User: The target is an OmpA-like domain-containing protein from Acetobacter.

Target sequence: MAFHFVPQSDQLSSGQEGELDKIVRKRPNGPLVIRGFGDAASLSAQDQSDAVRLGLLRAKRLASELSKRGVPAPTITVRSDAFGTGAKVIVP

Starting nanobody, numbered sequentially: QVQLQESGGGLVQAGGSLRLSCAASGRTFSLAAMGWFRQAPGKEREFVAAVKWEDGGTYYADSVKGRFTISRDNAKNTVFLQMNSLKPEDTAVYYCAGVAYSSGPDTVTPTIYWGKGTQVTVSS

Modelled complex:
């Protein structure tokens, strides 16, 4: 399931609570994998480093939102990729 | 763990075209993206283009947009750079690059692999 963020930010765009609730209904106890994407524009070392950090922050934001809704934190695995936008929640 | 081999460099007239290839070997399943950098004499190496392996998304430096096209052949772990409308300013050694990511509990670290480079010379 894909999620959207404010550009270059780990702030979730509004109106996605229903998607979070759907995940919790289907997988209240995990396990889940969250891939965050960091808006990278290039393979340059600076862009890759900044973008993997943003991707990780986005994934952690979604993990926090799911934990607030009762998904156990230890059952959530976060990953980051520099290229791409937003984040995805994946059932392994 | 990943080896990259470029080919296709050479001499071309301004306005002409050239196609570069880069083949990856070794632990290629770990690559998340591949692309190209270039380095002109006396200048820092600069990004040219990249393709994301999973979905084929492409990324370009502003200086080459509309003139260069990156593409891939997943079956052969190969990327191509089609260079059209070449200018003398495009003269450089072109390096293939690939990136893999490793994750720790609170970190993600990119590892960039480099080819040996291929010379492109654009004459006026």
């Amino acid at each position: 399931m894909a999620f959207h963020f404010v550009p270059q930010s780990d702030q979730l765009s509004s109106g996605q609570e229903g998607e979070l609730d759907k995940i919790v209904r289907k997988r209240p106890n995990g396990p889940l994998v969250i891939r965050g994407f960091g808006d990278a524009a290039s393979l340059s070392a600076q862009d890759q480093s900044d973008a993997v950090r943003l991707g990780l922050l986005r994934a952690k934001r979604l993990a926090s939102e799911l934990s607030k809704r009762g998904v156990p934190a230890p059952t959530i695995t976060v990953r980051s990729d520099a290229f791409g936008t937003g984040a995805k929640v994946i059932v392994p | 763990q990943v080896q990259l081999q470029e080919s296709g460099g050479g001499l071309v007239q301004a306005g002409g075209s050239l196609r570069l290839s880069c083949a990856a070997s070794g632990r290629t399943f770990s690559l998340a993206a591949m692309g190209w950098f270039r380095q002109a004499p006396g200048k820092e190496r600069e990004f040219v283009a990249a393709v994301k392996w999973e979905d084929g998304g492409t990324y370009y430096a502003d200086s080459v947009k509309g003139r260069f096209t990156i593409s891939r052949d997943n079956a052969k772990n190969t990327v191509f750079l089609q260079m059209n409308s070449l200018k003398p300013e495009d003269t450089a050694v072109y390096y293939c690059a690939g990136v893999a990511y490793s994750s720790g509990p609170d970190t993600v670290t990119p590892t960039i692999y480099w080819g040996k480079g291929t010379q492109v010379t654009v004459s006026s």

Every structure and binding outcome here is a computer prediction, not a measurement.

What does Thr107→Trp in the nanobody's CDR3 do?

Advisor: Predicted binding is sharply reduced. Thr107 only grazes Leu56 on a target helix, and with tryptophan the model finds no reliable way to dock the nanobody. The large ring may be hard to accommodate in this design, but so faint an original contact explains little. The starting sequence remains the parent.

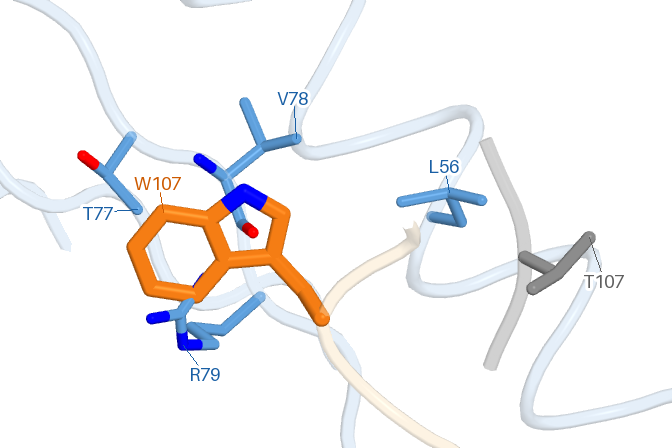
Thr107→Trp overlaid on the parent's pose near target Leu56, Thr77, Val78 and Arg79, with the old side chain gray, the new one orange and target residues blue. Only one of the repeated predictions is pictured each time, with dashes for its possible hydrogen bonds; the text follows the consensus of the predictions, so the two can differ.

User: What about Ser103→Lys, in the same loop?

Advisor: This mutant is a much poorer predicted binder. Ser103 just brushes Arg79 on a target strand, and the lysine version has no dependable pose. Bringing a positive charge toward an arginine is a plausible cause.

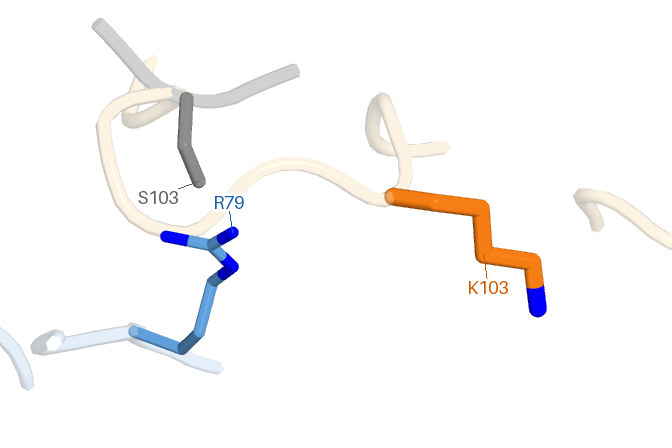
Ser103→Lys overlaid on the parent's pose beside target Arg79.

User: And Thr107→Phe?

Advisor: It underperforms badly in silico. The threonine's light touch on target Leu56 gives way to an uncertain placement of the whole nanobody. Phenylalanine could in principle pack against a leucine, yet this parent accepts neither of the aromatic rings tried here.

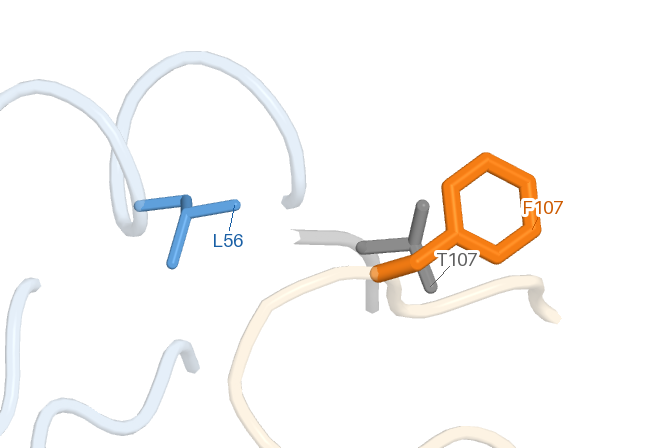
Thr107→Phe beside target Leu56.

User: How does Tyr59→Thr in CDR2 fare?

Advisor: Predicted binding falls steeply. Tyr59 rests against Ala41 and Phe83, which lie in separate target loops, and the mutant has no convincing pose. Threonine keeps a hydroxyl but is probably too short to replace the broad ring spanning those residues.

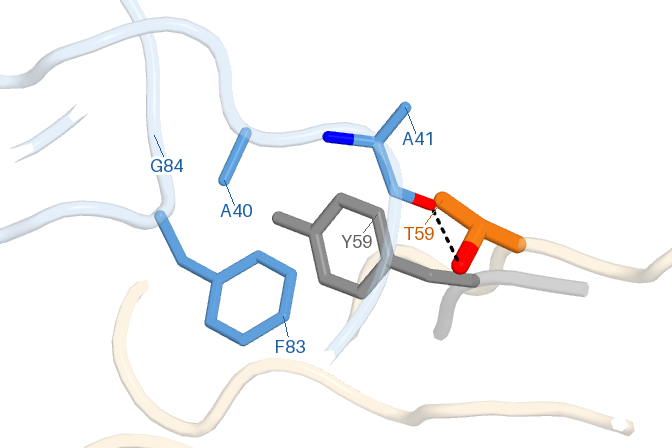
Tyr59→Thr with target Ala40, Ala41, Phe83 and Gly84.

User: What happens with Asp106→Lys in CDR3?

Advisor: The result is a poorer predicted binder. Asp106 forms a salt bridge with Lys60 on a target helix, whereas the mutant cannot be placed with confidence. Reversing the charge likely turns an attraction into a repulsion, so the parent keeps its aspartate.

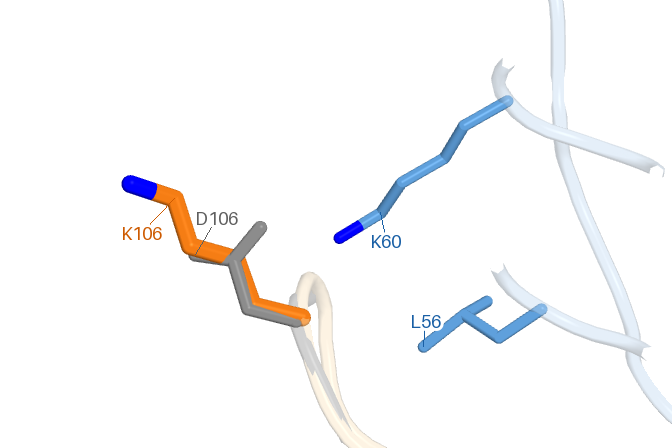
Asp106→Lys near target Leu56 and Lys60.

User: And Ser102→Arg, also in CDR3?

Advisor: Predicted binding is essentially unchanged. Neither serine nor arginine makes lasting contact with the target, so the added charge seems to have nothing to attract or repel. The mutation is not kept.

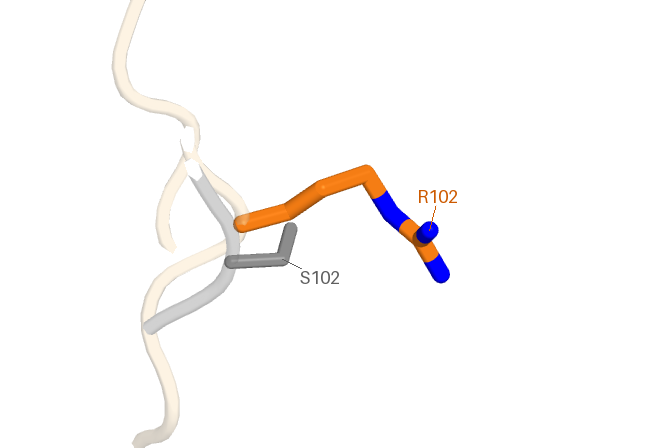
Ser102→Arg, with no target residue near enough to draw.

User: What does Ser103→Gln do?

Advisor: It outperforms the parent in silico by a wide margin and becomes the new parent. Where serine scarcely reaches target Arg79, glutamine lies against Arg79 and Ser80 and hydrogen-bonds to the Ser80 backbone. Its neutral amide appears to suit this strand, offering reach and a hydrogen-bonding group without lysine's positive charge.

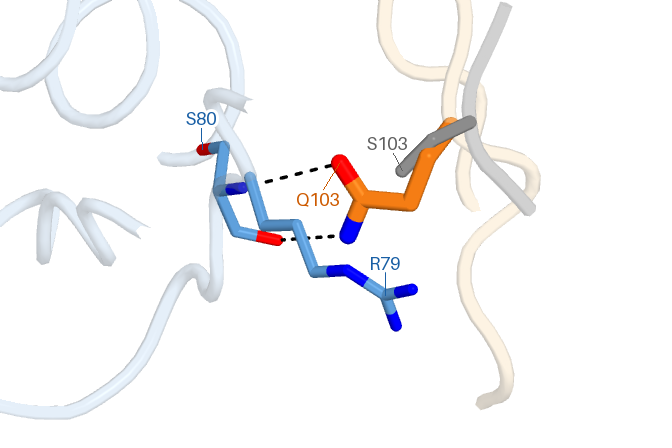
Ser103→Gln with target Arg79 and Ser80.

User: What about Ile112→Tyr, toward the end of CDR3?

Advisor: Predicted binding is improved, and this mutation is carried forward with Gln103. Isoleucine simply packs against target Ala45. Tyrosine keeps that contact and adds hydrogen bonds to the backbone of Leu43, Ser44 and Ala45, where a target loop runs into a helix. The gain probably comes from combining a ring for packing with a hydroxyl that can reach exposed backbone.

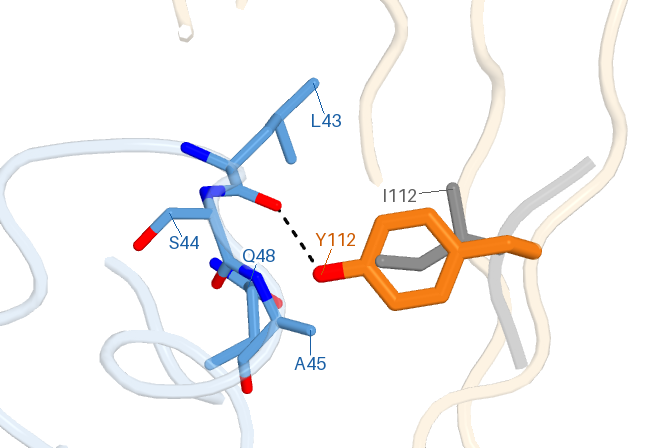
Ile112→Tyr with target Leu43, Ser44, Ala45 and Gln48.

User: How does Tyr101→Leu in CDR3 compare?

Advisor: The mutant is about level with the parent in silico. Tyr101 hydrogen-bonds to target Gln48 and packs against Val52, Asp81 and Ala82. Leucine retains the Val52 and Asp81 contacts and gives up the rest, which suggests that filling this space matters more than the hydrogen bond. With nothing gained, tyrosine stays.

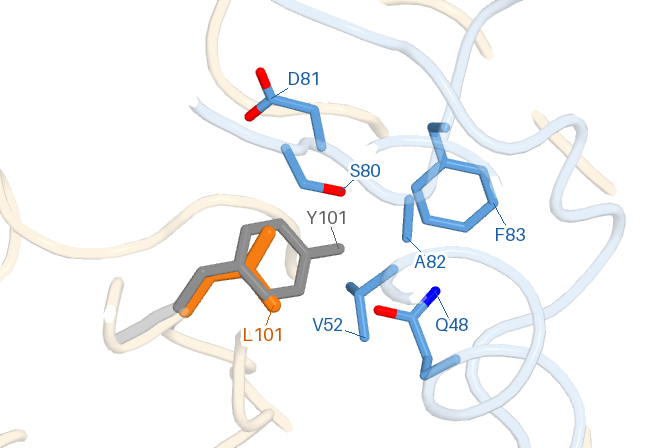
Tyr101→Leu among target Gln48, Val52, Ser80, Asp81, Ala82 and Phe83.

User: And Tyr112→Asn?

Advisor: Here predicted binding is reduced. Tyrosine's hydrogen bonds to the target backbone from Leu43 to Ala45 disappear, and asparagine only skims Ala45. Polarity alone does not seem sufficient, since asparagine lacks the length and packing surface of tyrosine. The parent keeps Tyr112.

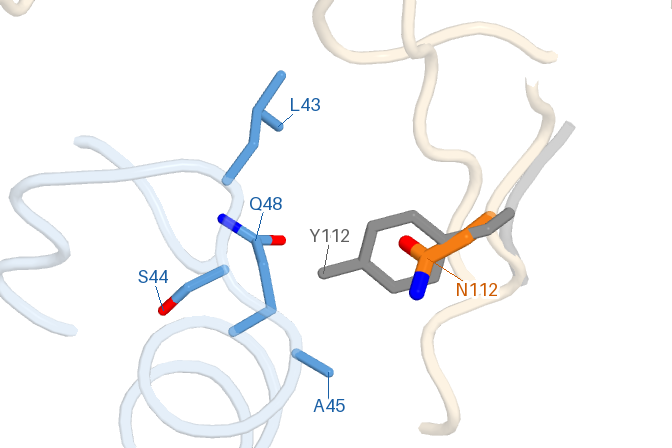
Tyr112→Asn with target Leu43, Ser44, Ala45 and Gln48.

User: What does Trp53→Leu in CDR2 do?

Advisor: It gives a better predicted binder, and Leu53 joins Gln103 and Tyr112 in the parent. Neither side chain touches the target consistently, so the contacts do not explain the gain. An indirect effect on the neighbors is conceivable, as the nanobody's Lys52 engages target Phe83 and its Glu54 pairs with target Arg35.

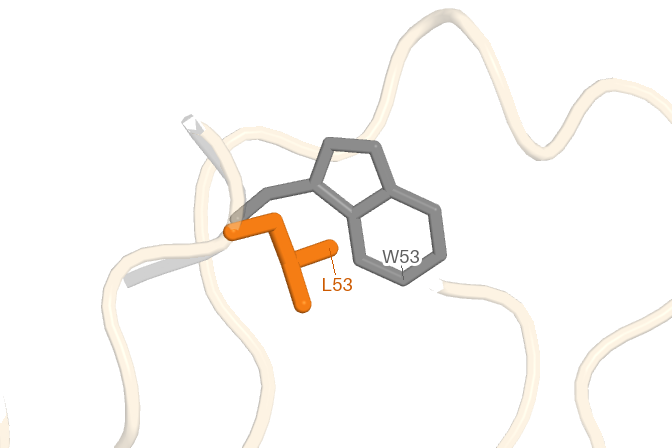
Trp53→Leu, with no target residue close enough to show.

User: What if Gln103→Ser restores the original residue there?

Advisor: That mutant underperforms in silico. The packing on target Arg79 and Ser80 and the backbone hydrogen bond give way to a faint touch on Arg79. Glutamine therefore still appears to contribute with Tyr112 and Leu53 present, and it is retained.

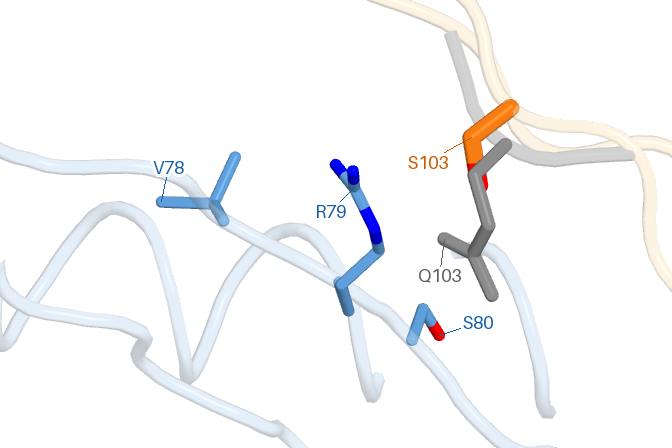
Gln103→Ser beside target Val78, Arg79 and Ser80.

User: What about Thr107→Trp on the current parent?

Advisor: This time predicted binding holds roughly steady. Tryptophan, like threonine, hardly meets target Leu56, and elsewhere the nanobody's Glu54 comes close to the similarly charged target Asp81. The same mutation was very costly in the starting design, so its effect depends on the surrounding sequence. Perhaps the mutations kept since then hold the pose more securely, though none can be singled out. Thr107 stays.

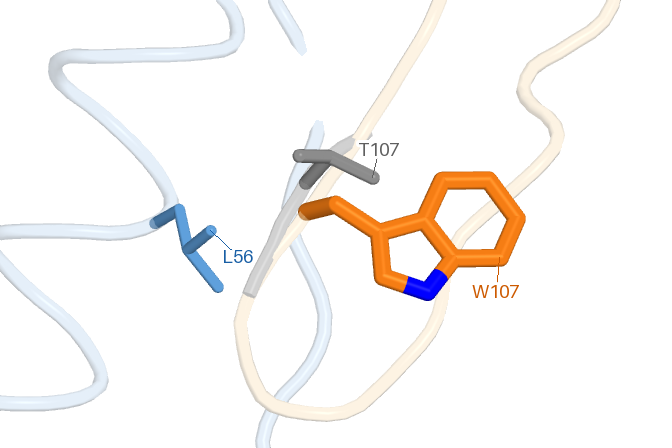
Thr107→Trp in the current parent, beside target Leu56.

User: And Gly57→Ser in CDR2?

Advisor: It is neither a better nor a poorer predicted binder. The position has no persistent target contact with either residue, and the loop apparently tolerates a small side chain. The parent is left as it is.

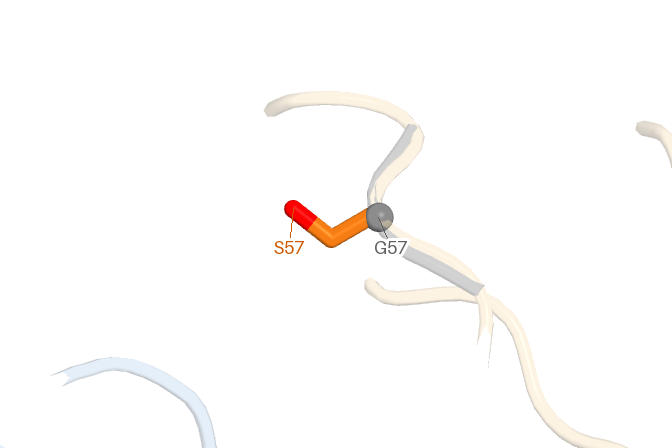
Gly57→Ser, with no target residue within drawing range.

User: What does Phe29→Ser in CDR1 do?

Advisor: There is no real change in predicted binding. Neither residue settles against the target, which is probably why losing the ring makes so little difference. Phe29 is retained.

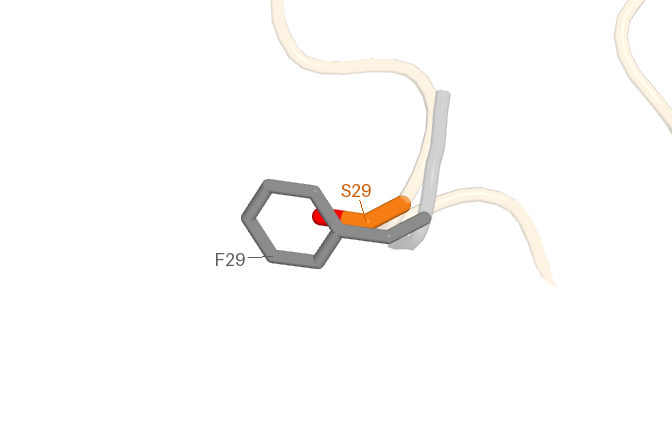
Phe29→Ser, with no target residue nearby to display.

User: How about Ala33→Met, also in CDR1?

Advisor: Predicted binding is greatly reduced, and the mutation is dropped. Ala33 packs against target Phe83, and methionine touches Leu43 as well. However, the nanobody's Lys52 loses both its packing on Phe83 and its hydrogen bond to that residue's backbone, while Tyr59 loses target Ala41. The longer side chain seems to crowd a snug site, gaining a contact at its neighbors' expense.

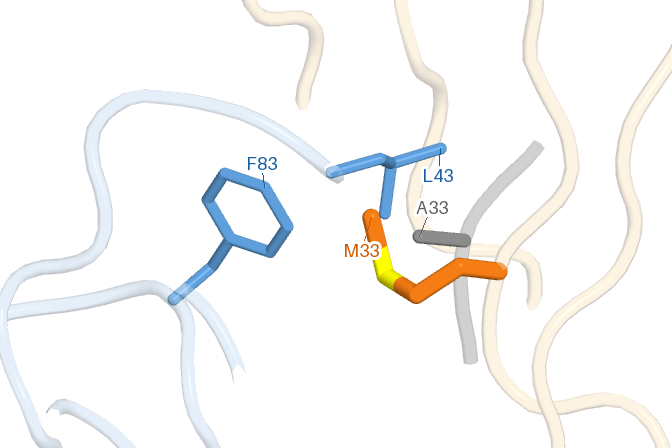
Ala33→Met with target Leu43 and Phe83.

User: Which design comes out best overall?

Advisor: The parent carrying Trp53→Leu, Ser103→Gln and Ile112→Tyr. It is a far better predicted binder than the starting nanobody, and its interface is modelled with confidence.

Final sequence: QVQLQESGGGLVQAGGSLRLSCAASGRTFSLAAMGWFRQAPGKEREFVAAVKLEDGGTYYADSVKGRFTISRDNAKNTVFLQMNSLKPEDTAVYYCAGVAYSQGPDTVTPTYYWGKGTQVTVSS

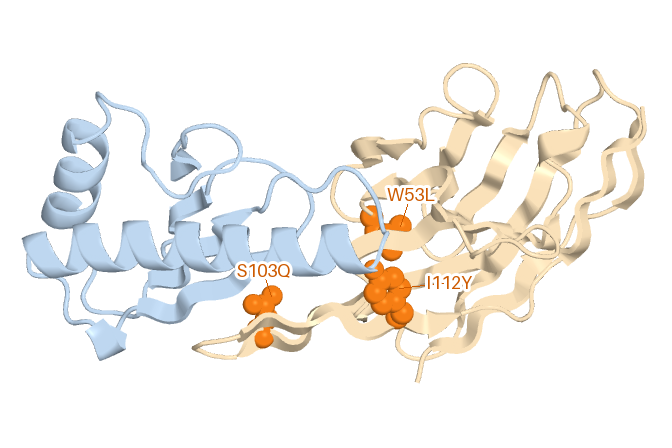
The final complex, with the target pale blue, the nanobody pale orange and the side chains that differ from the start as orange spheres.

User: So what does this target want from a binder?

Advisor: The predictions favor close packing around the target's loop residues Leu43 and Phe83. Leu43 meets the nanobody's framework residues Phe37 and Phe47, along with Ala50 and Val99. Phe83 meets Ala33, Lys52 and Tyr59, where a small side chain at 33 and a broad ring at 59 are preferred. CDR3 covers the target's helical surface around Val52 through Val108, Pro110 and position 101, where tyrosine or leucine serves.

They also favor side chains long enough to hydrogen-bond to target backbone. Gln103 reaches Ser80, and in the final model Tyr112 reaches Leu43 and Ser44 while packing on Ala45 and Gln48. Acidic nanobody residues answer the target's positive charges, Asp106 at Lys60 and Glu54 at Arg35, although only the former was varied. Leucine is preferred to tryptophan at 53, for reasons the contacts leave open.

The models argue against lysine at nanobody positions 103 and 106, methionine at 33, and short replacements at 59, 103 or 112. Aromatic rings at 107 are neutral at best, and the mutations at 29, 57 and 102, which lack steady target contact, bring no predicted benefit.